Student: The target is the Arabidopsis thaliana cytochrome b561, DM13 and DOMON domain-containing protein At5g54830.

Target sequence: SSLIGHESEFKMLQHQLRGVFTVVDDCSFRVSRFDMLSGSEVHWWGAMSSDFDNMTNDGFVISDQKLNQTFKNSSFIVRLLGNVTWDKLGVVSVWDLPTASDFGHVLLS

Starting antibody Fv: VH: QVQLQQSGPRLVRPSQTLSLTCAISGDSVSSNSAAWSWIRQSPSRGLEWLGYTYYRSKWYNDYAVSVKSRITVNPDTSRNQFTLQLNSVTPEDTALYYCARGRYYWGFDYWGQGTLVTVSS VL: QSALTQPASVSGSPGQSITISCTGTSSDVGGYNYVSWYQQHPDKAPKVLLYYVSNRPSGVSSRFSGSKSGNTASLTISGLQAEDQADYHCSSYTSSSTLVFGGGTKLTVL

The two are predicted to dock like this:
């Protein structure tokens, strides 16, 4: 994918979310210097745009790696679910599913 | 236009179960952009969130710690409503009960009319 | 006992600005942007004035504004009018995945 090597910082919206997002390959990204206060059931979330209604209604889980803890200065690899490809994503969000809340996101285009 | 219409008894005896219903028009109880709450208000405690039900690929519930052992909030998709059941009530459960639509992110944007429930012998 | 602290009452004259505080902890107001404010007239249900700290729903006057610093959220009402006389409540999401309210503030317009 042409996104490999894409790097950007999460836009902080809530839960003190910080970190750097890097596309590593066709099926994974890296998160570095990641900070986040815990939520209820936090997922890696994808959608075509950052519009709240689009994220809420048409967004989807992009990894089975859940974020159900507080993170401080953490770095790790996140693997995309097998049917998720970079061409289906305009945004990657840290999303609290029960509250429909965007903790922060990166834009991929 | 979203409207919430409450129904249920106004007098409940101690140790019985308080049951209230909130009928929804203008939205769906299974809307993936909403959560459906019960909130009560008394002079001594002010507003107190009790719990909610909501649908995000499956049904979820969360309840306030103070009532968690006694409360159930259930959706009813066939009637487009949700209910409160609060078991083993005491006079301290006397309050004005509201249902409300809201997401924590957006707050509670629609409220029912309120039901004053008195718990006494 | 309320999880969030609000003054019991505030007062102001027509045309003035007043501010109502809502103080919590780093586990609620300080940690999350799920802070909302509600206006409640006697014998009526609360009505949302602000959500997400400072956002106004459609139909709410721009005289109502919100902010947050540290563990304290603030509601400011400018150009005070007689109809603003009401109770005002704040709420916040908590790290326990629950919602809590302040004790409420009675605003008197003199």

All structures and binding outcomes here are computed predictions rather than measurements.

Numbering each chain sequentially, how do heavy-chain N32H and Y52R alter the way the binder recognises the target?

Tutor: The starting design, our baseline, has no reliable pose, so its residues have no assignable contacts. Predicted recognition is unchanged. The variant is just as poor, and neither mutation is kept.

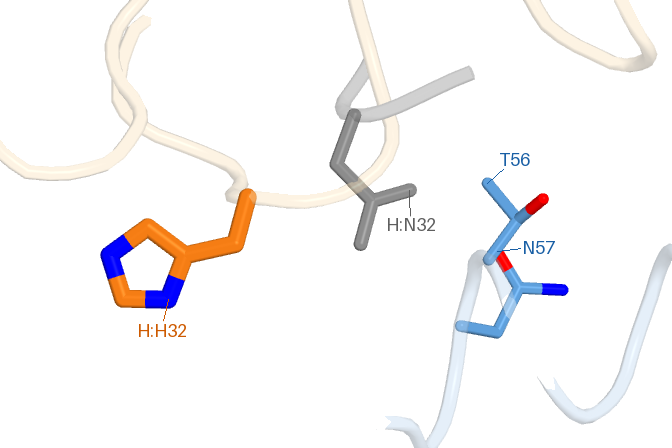
Heavy-chain N32H near target T56 and N57, with the old side chain gray, the new one orange and target residues blue. Each close-up shows one of several predicted models, with close polar atoms joined by dashes; the description keeps to bonds found in a majority of the models.

Student: Good or bad for binding: heavy-chain S37N and Y104R with light-chain G31D?

Tutor: Neither, by prediction. These changes in the binding loops CDR-H1, H3 and L1 leave the pose uncertain, and the baseline stays.

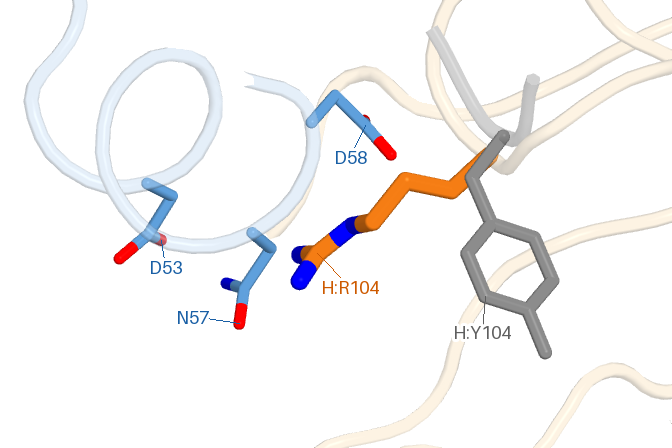
Heavy-chain Y104R with target D53, N57 and D58, the old binder overlaid on the new pose.

Student: Does heavy-chain Y52R with light-chain N33K and N55E retain, exceed or fall short of baseline binding?

Tutor: It retains the same poor predicted binding. New charges in CDR-H2, L1 and L2 produce no definite interface and are dropped.

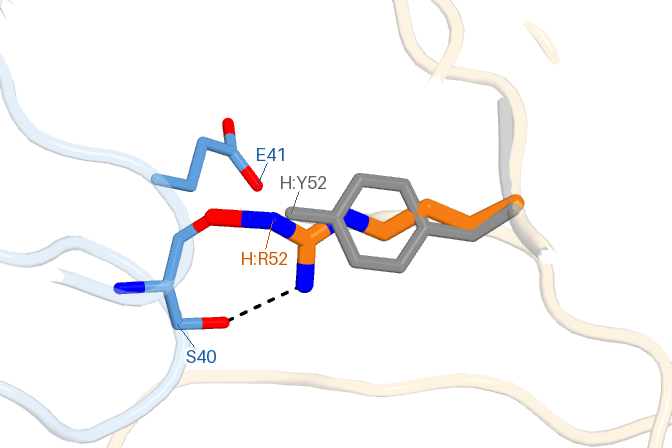
Heavy-chain Y52R in overlay, with target S40 and E41.

Student: Is the variant with heavy-chain Y52R and R101K plus light-chain Y32W predicted to be the better binder?

Tutor: No, predicted comparable. With a different positive residue in CDR-H3 and a larger ring in CDR-L1, it still cannot be placed reliably. The baseline stands.

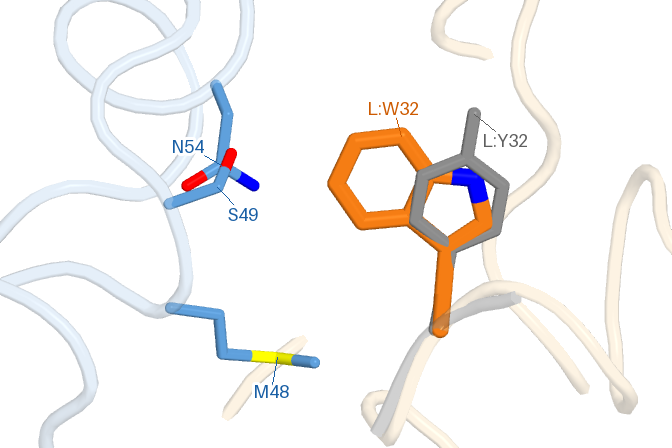
Light-chain Y32W in overlay, with target M48, S49 and N54.

Student: Is heavy-chain Y52R with G102A predicted to strengthen or weaken binding?

Tutor: Neither; predicted binding stays equally poor. Alanine allows less backbone freedom than glycine, but this CDR-H3 change brings no settled pose, and the pair is dropped.

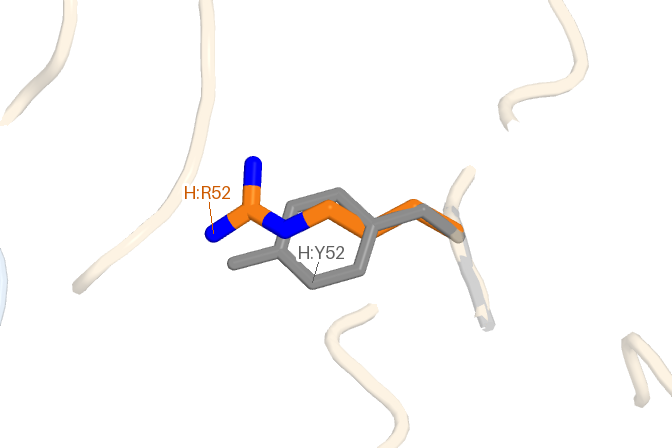
Heavy-chain Y52R in overlay, with no target residue close enough to draw.

Student: If the binder carried heavy-chain Y104R and G107A, both in CDR-H3, would binding get stronger?

Tutor: Yes, predicted binding gets far stronger, and this becomes the baseline. A credible pose appears, with heavy-chain R104 lying against target F52, while heavy-chain A107 makes no lasting contact. Arginine's long side chain and flat tip suit an aromatic neighbour, and alanine may steady the loop. Y104R did not help in its earlier combination, so the credit goes to the pair.

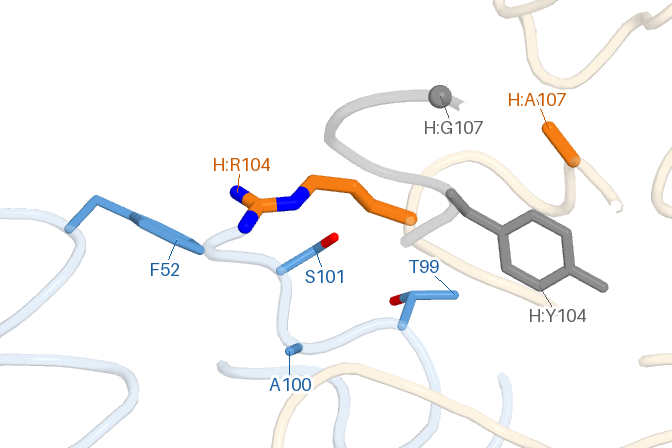
Heavy-chain Y104R and G107A with target F52, T99, A100 and S101.

Student: How do heavy-chain Y52R, R104H and A107G alter recognition?

Tutor: In the baseline, Y52 rests on target P98 and R104 on target F52, while A107 has no steady partner. Predicted recognition worsens greatly, so the baseline stays. The pose becomes uncertain, plausibly because two packing residues change while the loop loosens.

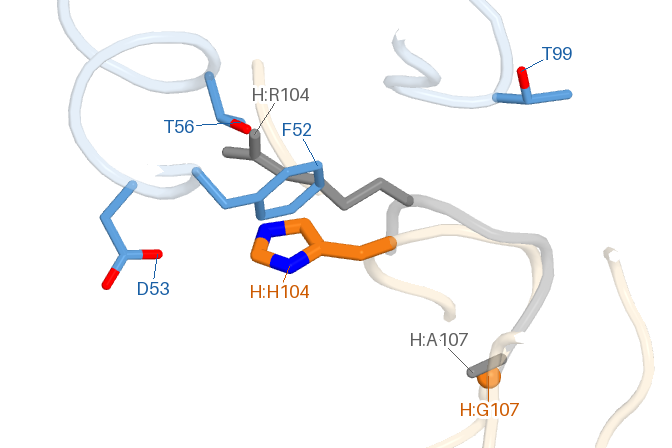
Heavy-chain R104H and A107G in overlay, with target F52, D53, T56 and T99.

Student: Good or bad for binding: heavy-chain Y52R, R104T and A107G?

Tutor: The same contacts with target P98 and F52 are at stake. Very bad, the prediction says, and the variant is dropped. Again there is no dependable pose. Threonine lacks arginine's reach, but the two mutations shared with the previous variant could equally explain both losses.

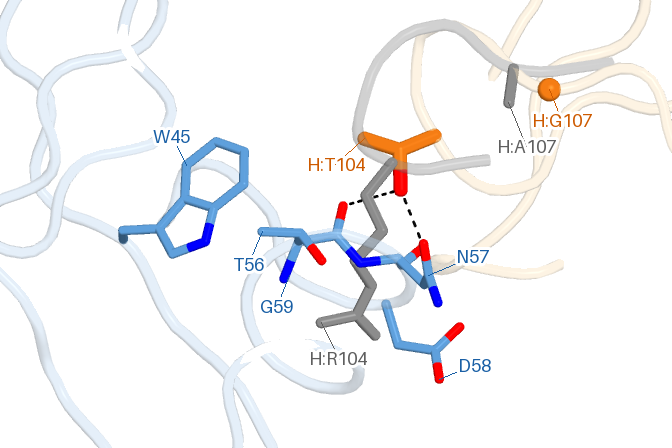
Heavy-chain R104T and A107G in overlay, with target W45, T56, N57, D58 and G59.

Student: Does heavy-chain S31R with light-chain S97N retain, exceed or fall short of baseline binding?

Tutor: S31, in CDR-H1, has no stable contact, while S97, in CDR-L3, hydrogen-bonds to the backbone of target G39. Predicted binding falls far short, and neither mutation is kept. The binder loses its defined pose. Asparagine may fit poorly against that target loop, though the bulky arginine could also be responsible.

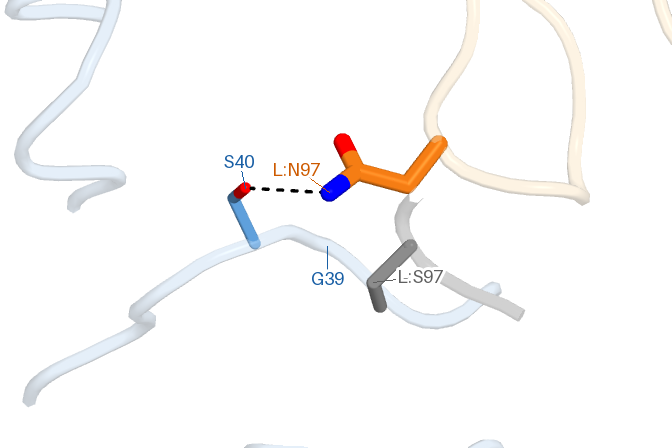
Light-chain S97N with target G39 and S40.

Student: Is heavy-chain R103T with light-chain S95D predicted to be the better binder?

Tutor: R103, in CDR-H3, grazes target T99, and S95, in CDR-L3, hydrogen-bonds through its backbone to target S38. No, predicted comparable, so the baseline stands. Light-chain D95 keeps that bond, and heavy-chain T103 has no steady contact. Heavy-chain R104 gains hydrogen bonds to target A100 and S101, but light-chain Y93 comes off target G39, so gains and losses may cancel.

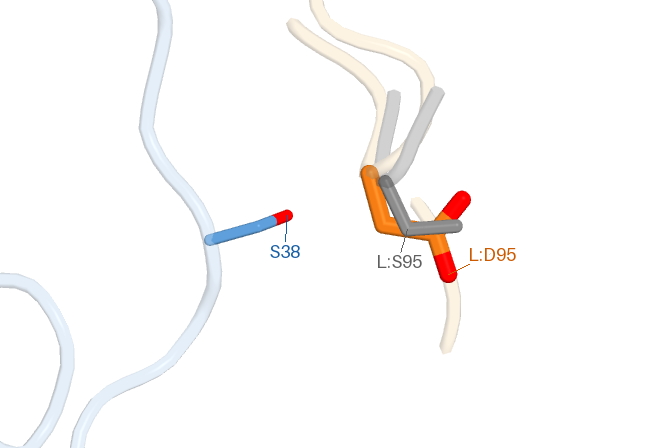
Light-chain S95D with target S38.

Student: Is heavy-chain R103T alone predicted to strengthen or weaken binding?

Tutor: The arginine has only that glancing contact with target T99. The mutation is predicted to strengthen binding and joins the baseline. Threonine touches just as lightly, but the heavy-chain R104 backbone now hydrogen-bonds to target S101, and light-chain S97 settles against target S40, although light-chain Y93 again leaves target G39. The smaller residue probably helps its neighbour seat. The comparison also suggests that light-chain S95D offset this benefit.

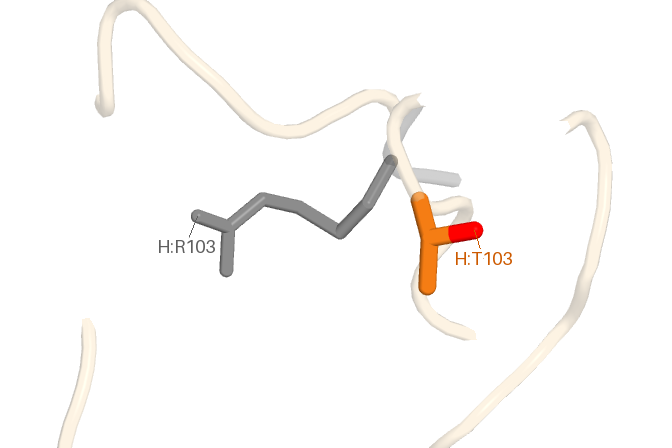
Heavy-chain R103T, with no target residue close enough to draw.

Student: If the binder carried light-chain G31D, would binding get stronger?

Tutor: This CDR-L1 glycine only brushes target Q16 and L37. Yes, predicted binding gets slightly stronger, and the mutation is carried forward. D31 hydrogen-bonds through its backbone to target Q16, and light-chain Y93 regains target G39. Because the new bond uses the backbone, aspartate may help by shaping the loop more than through its charge.

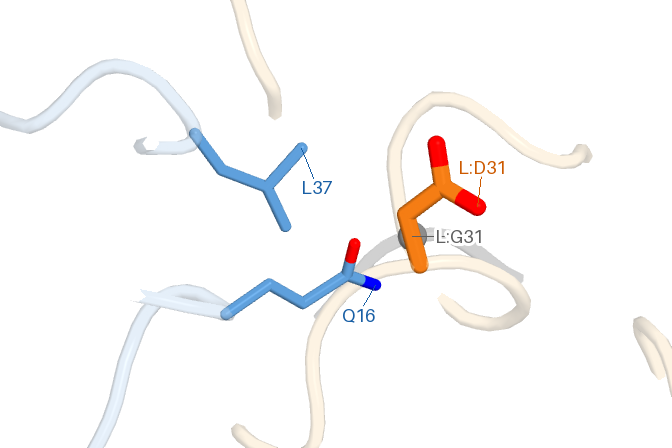
Light-chain G31D with target Q16 and L37.

Student: How does heavy-chain Y54E alter recognition?

Tutor: Y54, in CDR-H2, lies against target L97 and P98. Predicted recognition worsens sharply, so tyrosine stays. No trustworthy pose remains. A broad ring suits that nonpolar patch, whereas glutamate would probably cover less of it and bury an unpaired charge.

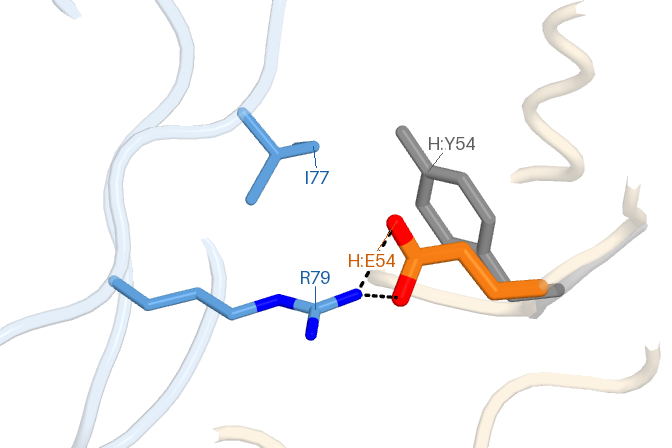
Heavy-chain Y54E in overlay, with target I77 and R79.

Student: Good or bad for binding: heavy-chain S37N with light-chain S97Q?

Tutor: S37 has no regular target partner, while S97 bonds to the target G39 backbone and rests on target S40. Bad, by prediction, so the baseline holds. Light-chain Q97 keeps those contacts, and heavy-chain N37 adds none. Heavy-chain R104 gains target T56, but light-chain Y32 loses a hydrogen bond to target S38, and Q97 sits against target G39 in place of light-chain Y93. The longer glutamine may crowd these tyrosines, though its effect is not separated from that of S37N.

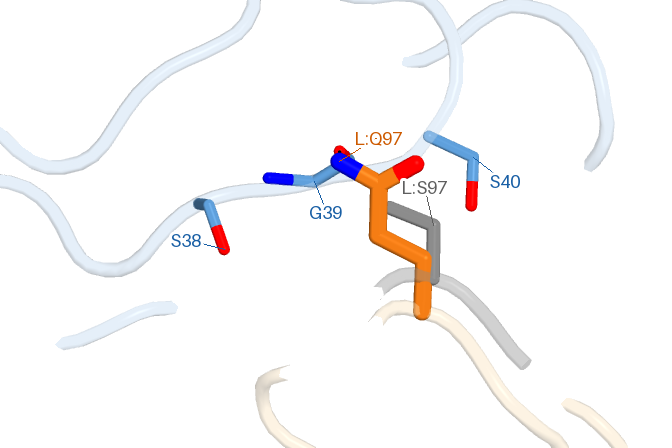
Light-chain S97Q with target S38, G39 and S40.

Student: Does the variant with heavy-chain T103R and R104Y plus light-chain D31S retain, exceed or fall short of baseline binding?

Tutor: T103 grazes target T99, R104 lies against target F52 and T99 and bonds to the A100 backbone, and D31 bonds to target Q16. Predicted binding falls far short, and the variant is dropped. Heavy-chain R103 still grazes T99, but Y104 keeps only F52, light-chain S31 merely brushes Q16 and L37, and heavy-chain W106 loses target S40 and P98. Tyrosine seems unable to match arginine's mix of packing and hydrogen bonding, though all three mutations may contribute.

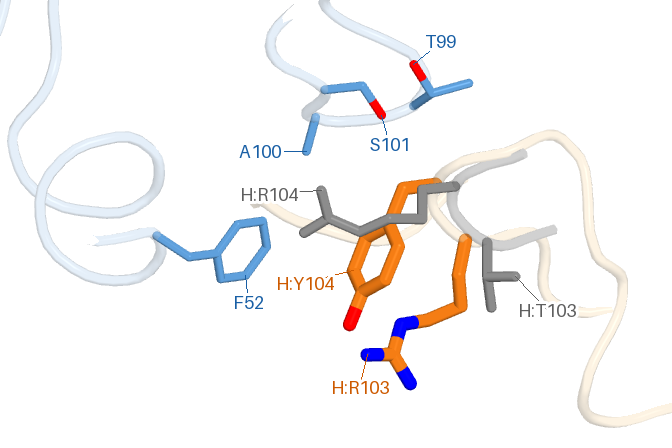
Heavy-chain R104Y and T103R with target F52, T99, A100 and S101.

Student: Which design comes out best overall?

Tutor: The one carrying heavy-chain R103T, Y104R and G107A with light-chain G31D. It has a confidently modelled interface and is predicted to bind far better than the start.

Its sequence: VH: QVQLQQSGPRLVRPSQTLSLTCAISGDSVSSNSAAWSWIRQSPSRGLEWLGYTYYRSKWYNDYAVSVKSRITVNPDTSRNQFTLQLNSVTPEDTALYYCARGTRYWAFDYWGQGTLVTVSS VL: QSALTQPASVSGSPGQSITISCTGTSSDVGDYNYVSWYQQHPDKAPKVLLYYVSNRPSGVSSRFSGSKSGNTASLTISGLQAEDQADYHCSSYTSSSTLVFGGGTKLTVL

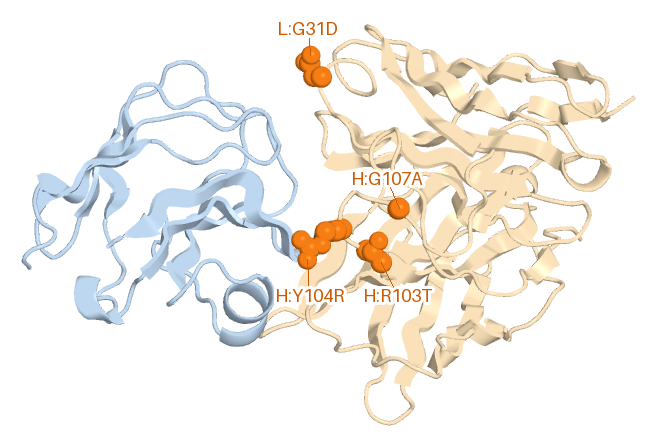
The whole final complex, with the target pale blue, the binder pale orange and side chains that differ from the start as orange spheres.

Student: What does this target want from a binder?

Tutor: The predictions favor aromatic cover over target L97, P98 and T99, supplied by heavy-chain Y52, Y54, Y60 and W106, with heavy-chain R56 bonding to the backbone there. In CDR-H3 they favor arginine at 104, reaching target F52 and A100, supported by compact threonine at 103 and alanine at 107.

From the light chain, they favor tyrosines that both pack and hydrogen-bond: Y34 at target Q14 and H15, and Y32 and Y93 along target L37 to S40. A small polar serine suits light-chain 97, and aspartate at light-chain 31 adds a little.

They disfavor glutamate at heavy-chain 54 and, less directly, aspartate at light-chain 95. Enlarging light-chain S97, replacing heavy-chain R104 or restoring heavy-chain G107 also looks risky, although those changes appear only alongside other mutations.